# Tuning an antibody against a Methanothrix TPR domain protein

The target is a TPR domain protein from Methanothrix sp.: MKKYKESHACLDEALRINPRHVSCWTIKGWAFNCQNKHKDALVYLDRAIELDPHYVDAWYQKHLALNDLNRKAEADVALAKARELGFKG

The starting binder is an antibody Fv: VH: QVQLQQSGGGLVQPGGSMKIFCAASGFNFKISFMDWVRQSPEKGLEWVAEIRSKLLDYETYYAESVKGRFTITRDDSKSRMSLQMNSLRAEDTGIYYCSGEHRGESYWGQGTTVTVSS VL: DIQLTQTPLSLPVSLGDQASISCRSSQSLVDSDGNSFLHWYLQKPGQSPKLLIYKVSYRASGVPDRFSGSGSGTDFTLKISSVEAEDLGVYFCSQTNHRITFGGGTKLEIK

Folding the sequences together gives this model.
């Protein structure tokens, strides 16, 4: 959809200015998940985790992407990590 | 296990050229940003260059003291980063380290000595 | 570029002493997510720097809990609760909120 293209462009600009902006990497991952582009989402979510392995939202979004890719064991690990870090669901 | 294995280096005349290498394993190199940091008695630890991943179009950044003379590159298929150093000066003498990040932690190579002397 | 100023430059200790090393940045190290990417390294003679603390207060893998980090804004501290012989060497702070920079180092050495 047009909205995702514009969102990705804004996030790319923010990341050019601050490439260690963990929430921006995670929001790109989330946007790709919403587009059902789960392999793309994982790349951005893994980058967020490489920057800050304590960022709960990145682990949860990774769980969602892995579930949708039918990678259940990995999805369970990501959810367990999110819960260890305080995810309440 | 994260490992950064460096190679290259040695003695070179002022004005000369040299290329040094960093081979990575144990982490997802393709999404990682990679850096060169050098160390000398006169200046301590000094950042030299950074190359970003494909996620940010492989953009490169250089310290002002090396801009125009040094070129950082990467080959994701080989998990390898390189630093081409041209027009070398005595001030470039030092130990060069490659570094990368994995899960919040930084990892460093063993260091490569570059000596620029007549 | 962000300048990092470490104090003291040399810190003589006896084994078992507490030690405290300061790092002051020329600008606040807080991004819009609230993250401070301020790190501490130990370098022993003939070795590359080894990470001790990342993001102000997280201990790196394998680092004993006698090492702790604290601080915010422009002022950061590394503490060693009881110095052991393996802790001797040069300590550096570093920041990655911006273009990577390093402190000048603090040598921890025996009195």
């Amino acid at each position: 959809m047009k909205k995702y293209k514009e969102s990705h462009a804004c996030l790319d600009e923010a990341l050019r200015i601050n490439p260690r902006h963990v929430s921006c990497w995670t929001i790109k991952g989330w946007a790709f998940n919403c587009q059902n582009k789960h392999k793309d989402a994982l790349v951005y979510l893994d980058r967020a985790i490489e920057l800050d392995p304590h960022y709960v939202d990145a682990w949860y979004q990774k769980h969602l992407a892995l579930n949708d890719l039918n990678r259940k064991a990995e999805a369970d690990v990501a959810l367990a990590k999110a819960r260890e870090l305080g995810f309440k669901g | 296990q994260v490992q950064l294995q460096q190679s290259g280096g040695g003695l070179v005349q002022p004005g000369g050229s040299m290329k040094i290498f960093c081979a990575a394993s144990g982490f997802n190199f393709k999404i990682s940003f990679m850096d060169w940091v050098r160390q000398s008695p006169e200046k301590g630890l000094e950042w030299v260059a950074e190359i970003r991943s494909k996620l940010l179009d492989y953009e490169t950044y250089y310290a002002e003291s090396v801009k125009g003379r040094f070129t950082i590159t990467r080959d994701d298929s080989k998990s390898r980063m390189s630093l081409q150093m041209n027009s070398l000066r005595a001030e470039d003498t030092g130990i060069y380290y490659c570094s990368g990040e994995h899960r919040g932690e930084s990892y460093w190579g063993q260091g490569t000595t570059v000596t620029v002397s007549s | 570029d962000i300048q990092l100023t470490q104090t003291p430059l040399s810190l003589p200790v006896s084994l078992g002493d507490q030690a405290s090393i300061s790092c002051r940045s020329s600008q606040s190290l807080v991004d819009s997510d609230g993250n401070s990417f301020l790190h501490w390294y130990l370098q022993k003679p003939g070795q590359s720097p080894k990470l001790l603390i990342y993001k102000v207060s997280y201990r790196a893998s394998g680092v004993p809990d006698r090492f702790s980090g604290s601080g915010s804004g422009t002022d950061f501290t590394l503490k060693i609760s009881s110095v052991e012989a393996e802790d001797l060497g040069v300590y550096f702070c570093s920041q990655t909120n911006h273009r990577i920079t390093f402190g000048g180092g603090t040598k921890l050495e025996i009195k």

Numbering is sequential along each chain. H: and L: mark the binder's heavy and light chains, and target residues have no prefix.

The site spans helices and loops. The heavy chain covers a largely nonpolar patch around Pro19, Trp25 and Tyr44 and hydrogen-bonds to Glu50. The light chain meets His21 to Ser23, Asp52 and His54, and both chains touch Arg20. All structures and binding outcomes here are predictions, with no experimental measurements behind them.

## 1. L:Ser36→His

L:Ser36, in CDR-L1, makes no lasting target contact. Does histidine here leave binding intact?

Yes, predicted binding is essentially untouched. Histidine does not engage the target either, and serine stays.

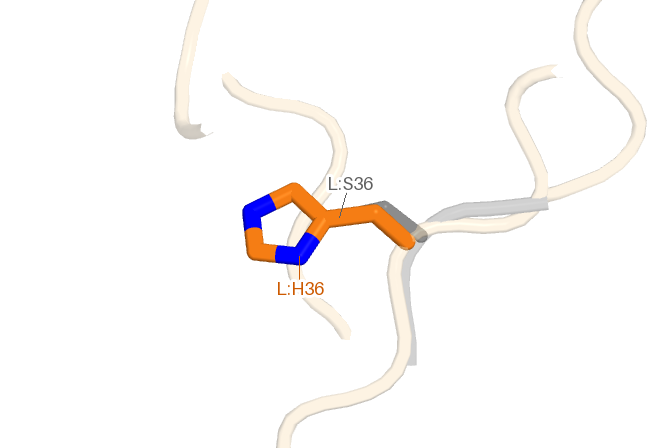
L:Ser36→His, with the old side chain gray and the new one orange; target residues, blue in other close-ups, are too distant to appear. Only one of the repeated predictions is pictured each time, with dashes for its possible hydrogen bonds; a bond that most other predictions lack is treated as absent in the text.

## 2. H:Ile31→Arg

H:Ile31, in CDR-H1, rests against Asp46 and Arg47. Could arginine give a tighter hold?

No, the predicted hold is far looser, and no reliable bound arrangement emerges. A long, positive side chain may fit poorly beside Arg47.

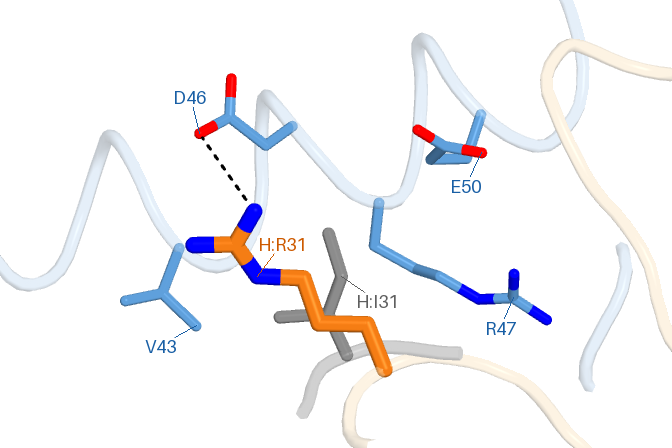
H:Ile31→Arg beside Val43, Asp46, Arg47 and Glu50.

## 3. L:Phe37→Trp

L:Phe37, in CDR-L1, lies against Arg20. Is tryptophan expected to increase affinity?

Yes, an increase is expected, and the change is kept. Tryptophan still touches Arg20 and also reaches Val22 and Leu51, so its larger ring system probably buries more nonpolar surface.

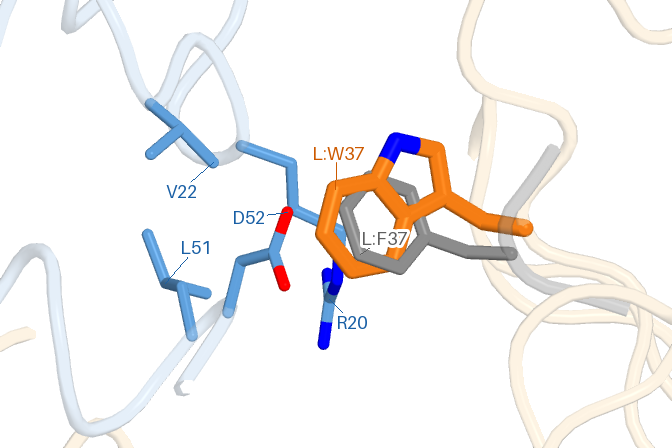
L:Phe37→Trp with Arg20, Val22, Leu51 and Asp52.

## 4. H:Arg52→Leu

H:Arg52, in CDR-H2, touches Pro19 and hydrogen-bonds to the Arg16 backbone. What happens to binding with leucine?

Predicted binding decreases relative to the best design so far. Leucine keeps the Pro19 contact but cannot make the hydrogen bond. That loss, with others elsewhere, seems to outweigh new salt bridges from H:Asp35 and H:Glu50 to Arg20.

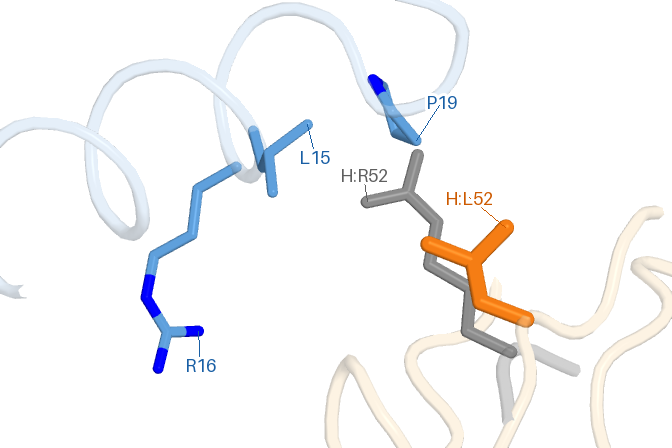
H:Arg52→Leu near Leu15, Arg16 and Pro19.

## 5. H:Leu56→Phe

H:Leu56, in CDR-H2, nestles against Leu15 and Trp25. How would you characterise binding with phenylalanine?

Modelled binding is severely impaired, and the binder cannot be placed with confidence. The rigid ring may be too bulky for this spot.

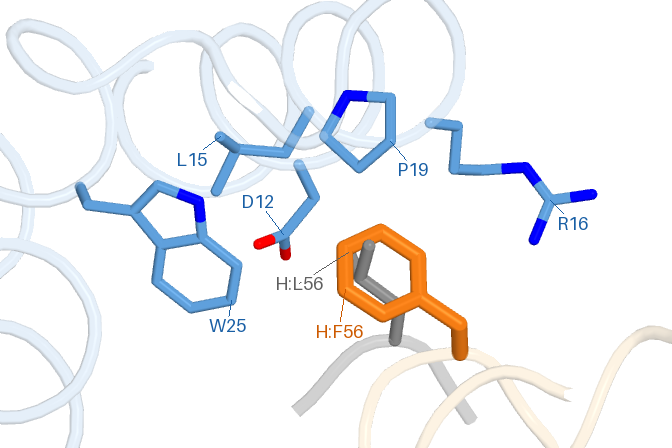
H:Leu56→Phe among Leu15, Arg16, Pro19 and Trp25.

## 6. H:Arg103→Ile

H:Arg103, in CDR-H3, touches Ile49, Pro53 and Trp59, close to the like charge of Lys62. It holds Glu50 through backbone hydrogen bonds and a salt bridge. Does isoleucine leave binding intact?

No, it impairs predicted binding. Only the backbone bonds and Pro53 contact remain here, and L:Tyr54 leaves His54. Isoleucine branches at its beta carbon, next to the backbone, which may strain this loop.

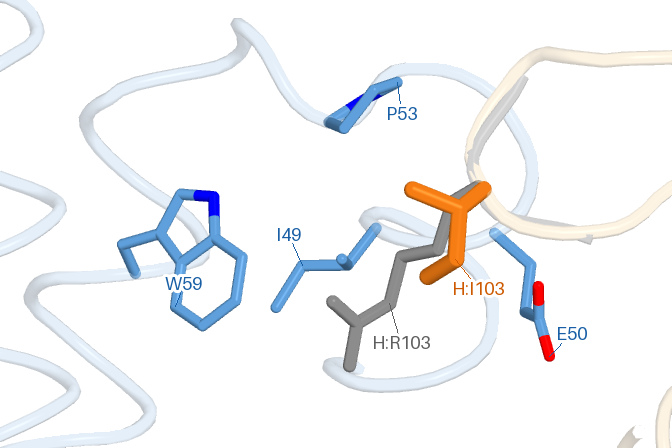
H:Arg103→Ile with Ile49, Glu50, Pro53 and Trp59.

## 7. H:Glu101→Asp

H:Glu101, in CDR-H3, forms a salt bridge with Arg20. Could aspartate tighten the hold?

No, the computed hold is looser. Aspartate only grazes Glu50, and Arg20 loses the bridge along with its L:Trp37 contact and L:Thr96 hydrogen bond. The charge is the same, but a side chain one carbon shorter apparently cannot reach.

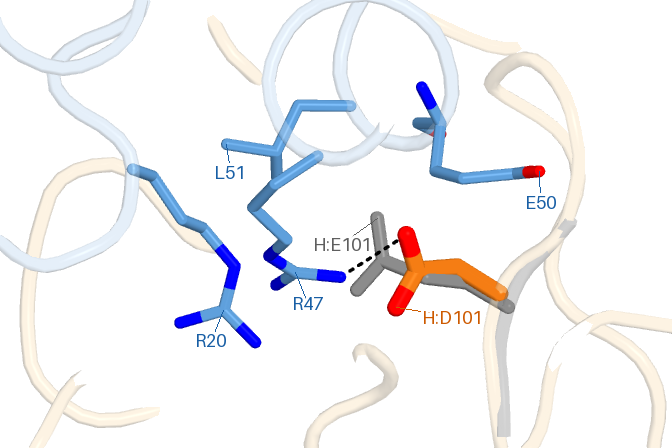
H:Glu101→Asp near Arg20, Arg47, Glu50 and Leu51.

## 8. H:Leu55→Ile

H:Leu55, in CDR-H2, sits among Trp25, Val43, Tyr44 and Arg47. Is isoleucine expected to raise affinity?

No, a decrease is expected. Isoleucine keeps the other partners but misses Arg47, and losses elsewhere include the contact of H:Leu56 with Leu15. Since the two residues are isomers, shape is the likely cause.

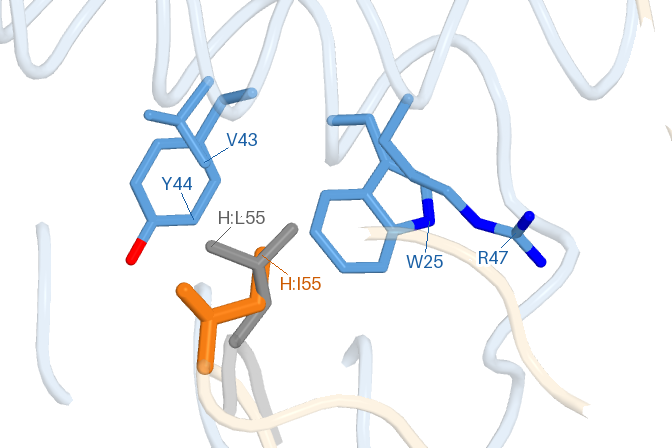
H:Leu55→Ile among Trp25, Val43, Tyr44 and Arg47.

## 9. H:Gly104→Ala

H:Gly104, in CDR-H3, shares a backbone-to-backbone hydrogen bond with Glu50. What happens if you introduce alanine?

Predicted binding decreases. The bond survives and alanine touches Pro53, but L:Tyr54 loses His54. The loop may need glycine's small size or backbone freedom.

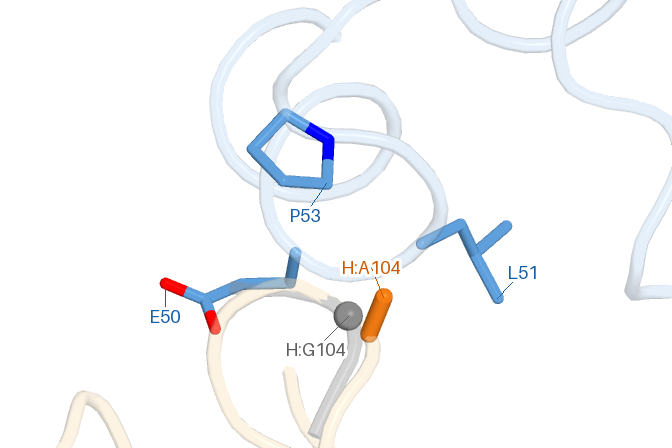
H:Gly104→Ala beside Glu50, Leu51 and Pro53.

## 10. H:Arg103→Leu

H:Arg103 still bonds to Glu50 and lies along Ile49, Pro53 and Trp59, near Lys62. How does binding fare with leucine?

Predicted binding improves, and leucine is carried forward. It keeps the Glu50 backbone bonds and the Pro53 contact. Removing the charge near Lys62 may help, but isoleucine does that too. Leucine's advantage may be that it branches farther from the backbone.

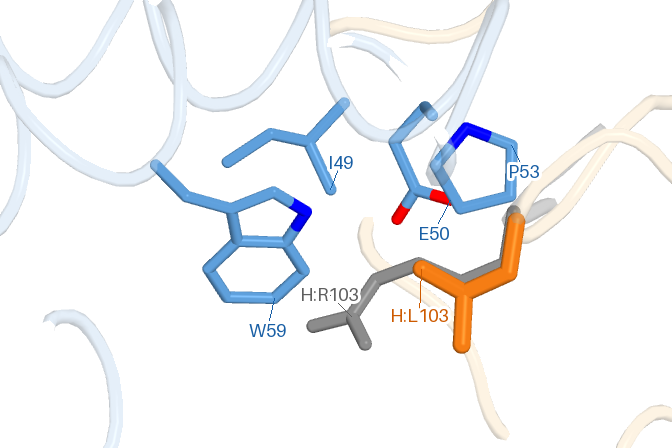
H:Arg103→Leu with Ile49, Glu50, Pro53 and Trp59.

## 11. H:Leu103→Pro

The new H:Leu103 touches Pro53 and bonds to Glu50 through its backbone. Does proline leave binding intact?

No, it greatly impairs modelled binding. Proline rests on Leu51 instead, and both it and H:Gly104 lose their bonds to Glu50, although H:Ser32 gains one. Proline's rigid ring and missing backbone NH probably disrupt the pairing.

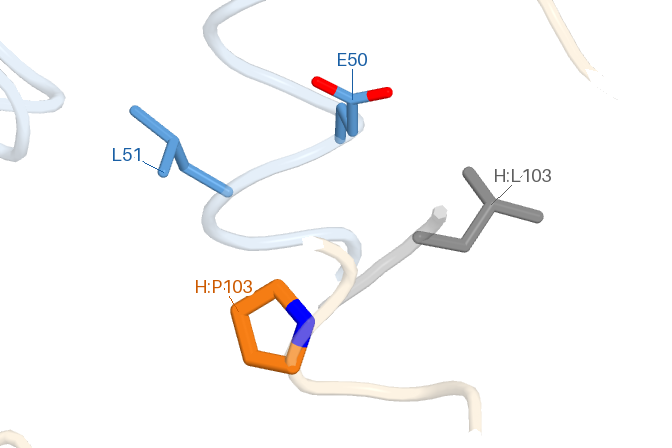
H:Leu103→Pro near Glu50 and Leu51, with the old binder overlaid on the new pose.

## 12. L:Asp33→Lys

L:Asp33, in CDR-L1, hydrogen-bonds to His21, Ser23 and the backbone of Val22 and Ser23. Could lysine give a tighter hold?

No, a much looser hold is predicted. Lysine trades those bonds for a contact with Tyr55, and L:Ser32 loses its bond to His21. A long, positive side chain probably suits this spot poorly, since a target helix begins here and exposes backbone NH groups.

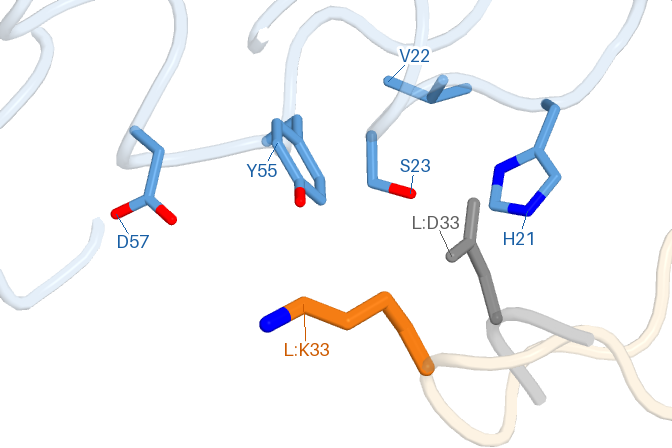
L:Asp33→Lys with His21, Val22, Ser23, Tyr55 and Asp57.

## 13. L:Asp33→Thr

L:Asp33 therefore retains its bonds along His21 to Ser23. Is threonine expected to increase affinity?

No, little difference is expected, and aspartate stays. Threonine simply leans on His21. The lost hydrogen bonds may bring little net benefit, because aspartate must shed water to form them.

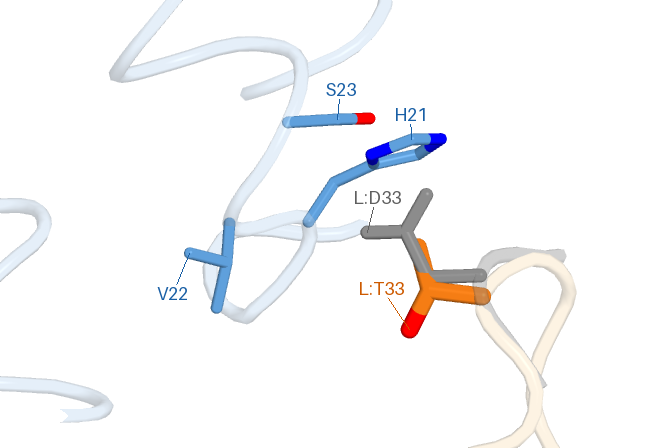
L:Asp33→Thr beside His21, Val22 and Ser23.

## 14. L:Asp33→Pro

Take the same aspartate, bonded to His21, Val22 and Ser23. What happens with proline in its place?

Predicted binding stays about level, so aspartate again remains. Proline touches His21, while L:Trp37 slips off Leu51. This position seems to accept compact residues even without hydrogen bonds.

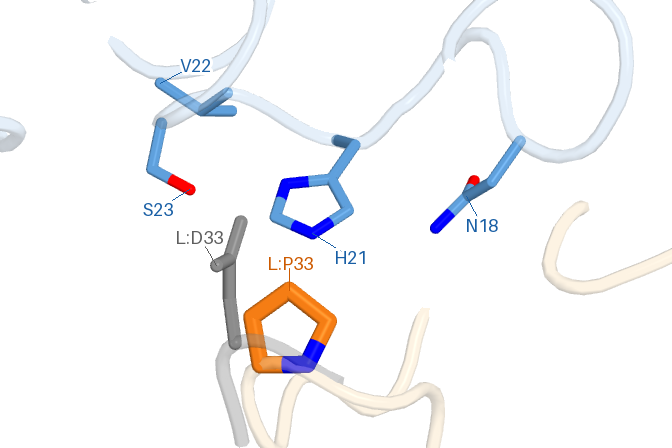
L:Asp33→Pro near Asn18, His21, Val22 and Ser23.

## 15. L:Asp31→Lys

L:Asp31, in CDR-L1, only brushes Asn18 and Arg20. How would you describe binding with lysine?

Computed binding is badly impaired. Lysine finds no stable partner on the target, and L:Asp33 loses its bonds to His21 and the target backbone. Reversing the charge near Arg20 may push the loop out of place.

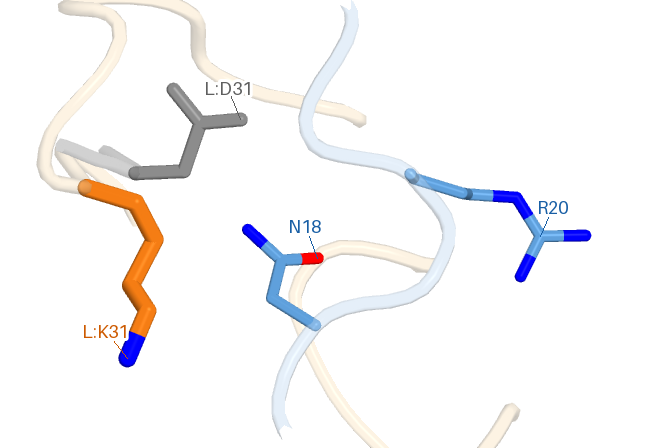
L:Asp31→Lys near Asn18 and Arg20.

## 16. H:Phe33→Asn

H:Phe33, in CDR-H1, presses against Pro19, Trp25 and Arg47. Does asparagine leave binding intact?

Yes, and it improves predicted binding, so the change is kept. Asparagine only skims Pro19 and Arg47, H:Leu56 now reaches Pro19, and L:Tyr54 leaves His54. Removing the ring may let its neighbours settle, but the contacts do not clearly explain the gain.

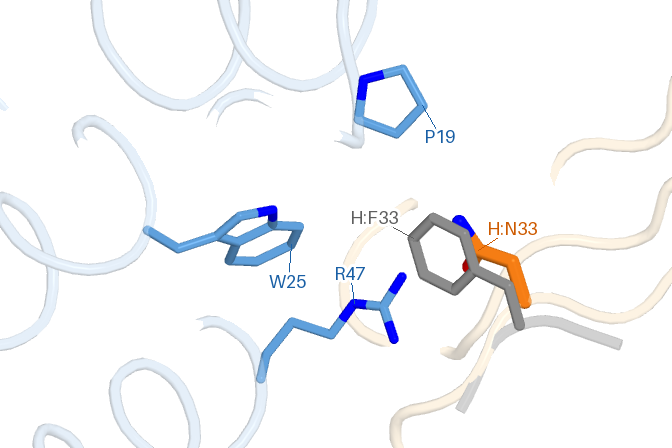
H:Phe33→Asn with Pro19, Trp25 and Arg47.

## 17. H:Leu103→Val

In the best design so far, H:Leu103 touches Ile49 and Pro53 while its backbone bonds to Glu50. Could valine tighten the hold?

No, the modelled hold is far looser. Valine scarcely reaches Glu50 or Pro53, and the CDR-H3 hydrogen bonds to Glu50 vanish, though H:Ser32 gains one. As with isoleucine, branching beside the backbone is a plausible cause.

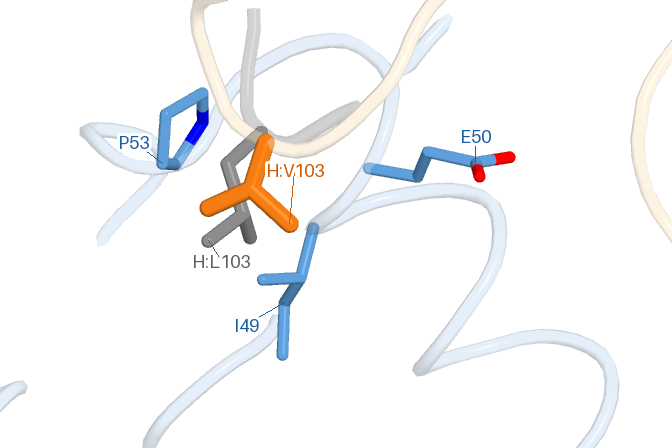
H:Leu103→Val near Ile49, Glu50 and Pro53.

## 18. H:Leu55→Lys

H:Leu55 still contacts Trp25, Val43, Tyr44 and Arg47. Is lysine expected to raise affinity?

No, a decrease is expected. Like isoleucine in step 8, lysine keeps every partner but Arg47. Leucine's shape probably fits better, and repulsion from Arg47 may add to the cost.

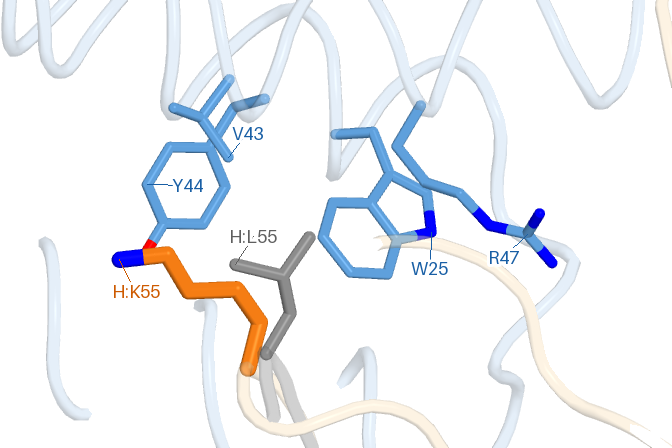
H:Leu55→Lys among Trp25, Val43, Tyr44 and Arg47.

## What this target wants from a binder

The best design overall carries H:Phe33→Asn/H:Arg103→Leu/L:Phe37→Trp and is predicted to bind far better than the starting antibody.

Its sequence is: VH: QVQLQQSGGGLVQPGGSMKIFCAASGFNFKISNMDWVRQSPEKGLEWVAEIRSKLLDYETYYAESVKGRFTITRDDSKSRMSLQMNSLRAEDTGIYYCSGEHLGESYWGQGTTVTVSS VL: DIQLTQTPLSLPVSLGDQASISCRSSQSLVDSDGNSWLHWYLQKPGQSPKLLIYKVSYRASGVPDRFSGSGSGTDFTLKISSVEAEDLGVYFCSQTNHRITFGGGTKLEIK

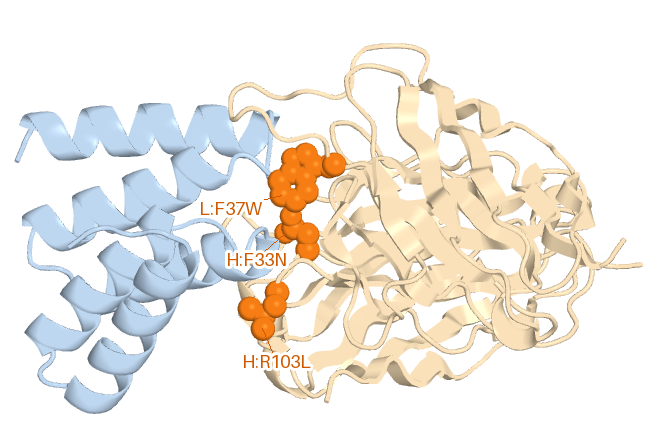
The final complex, with the target pale blue, the binder pale orange and the changed side chains as orange spheres.

On the patch around Trp25, the predictions favor aliphatic side chains of a particular shape: H:Leu55 and H:Leu56, with H:Ile31 against Asp46 and Arg47. Beside them, they favor H:Arg52 for its bond to the Arg16 backbone, and the small H:Asn33 over phenylalanine.

Around Arg20, they favor the acidic reach of H:Glu101, the broad ring of L:Trp37 and the nearby L:Asp31. L:Asp33 can give way to compact threonine or proline. At Glu50, they favor intact backbone pairing through H:Leu103 and H:Gly104, alongside the hydrogen bond from H:His102.

The predictions argue against a long, positive side chain in place of H:Ile31, H:Leu55, L:Asp31 or L:Asp33. They also disfavor extra bulk at H:Leu56 or H:Gly104, beta branching at H:Leu55 or H:Leu103, and proline at H:Leu103, where the backbone pairs with the target.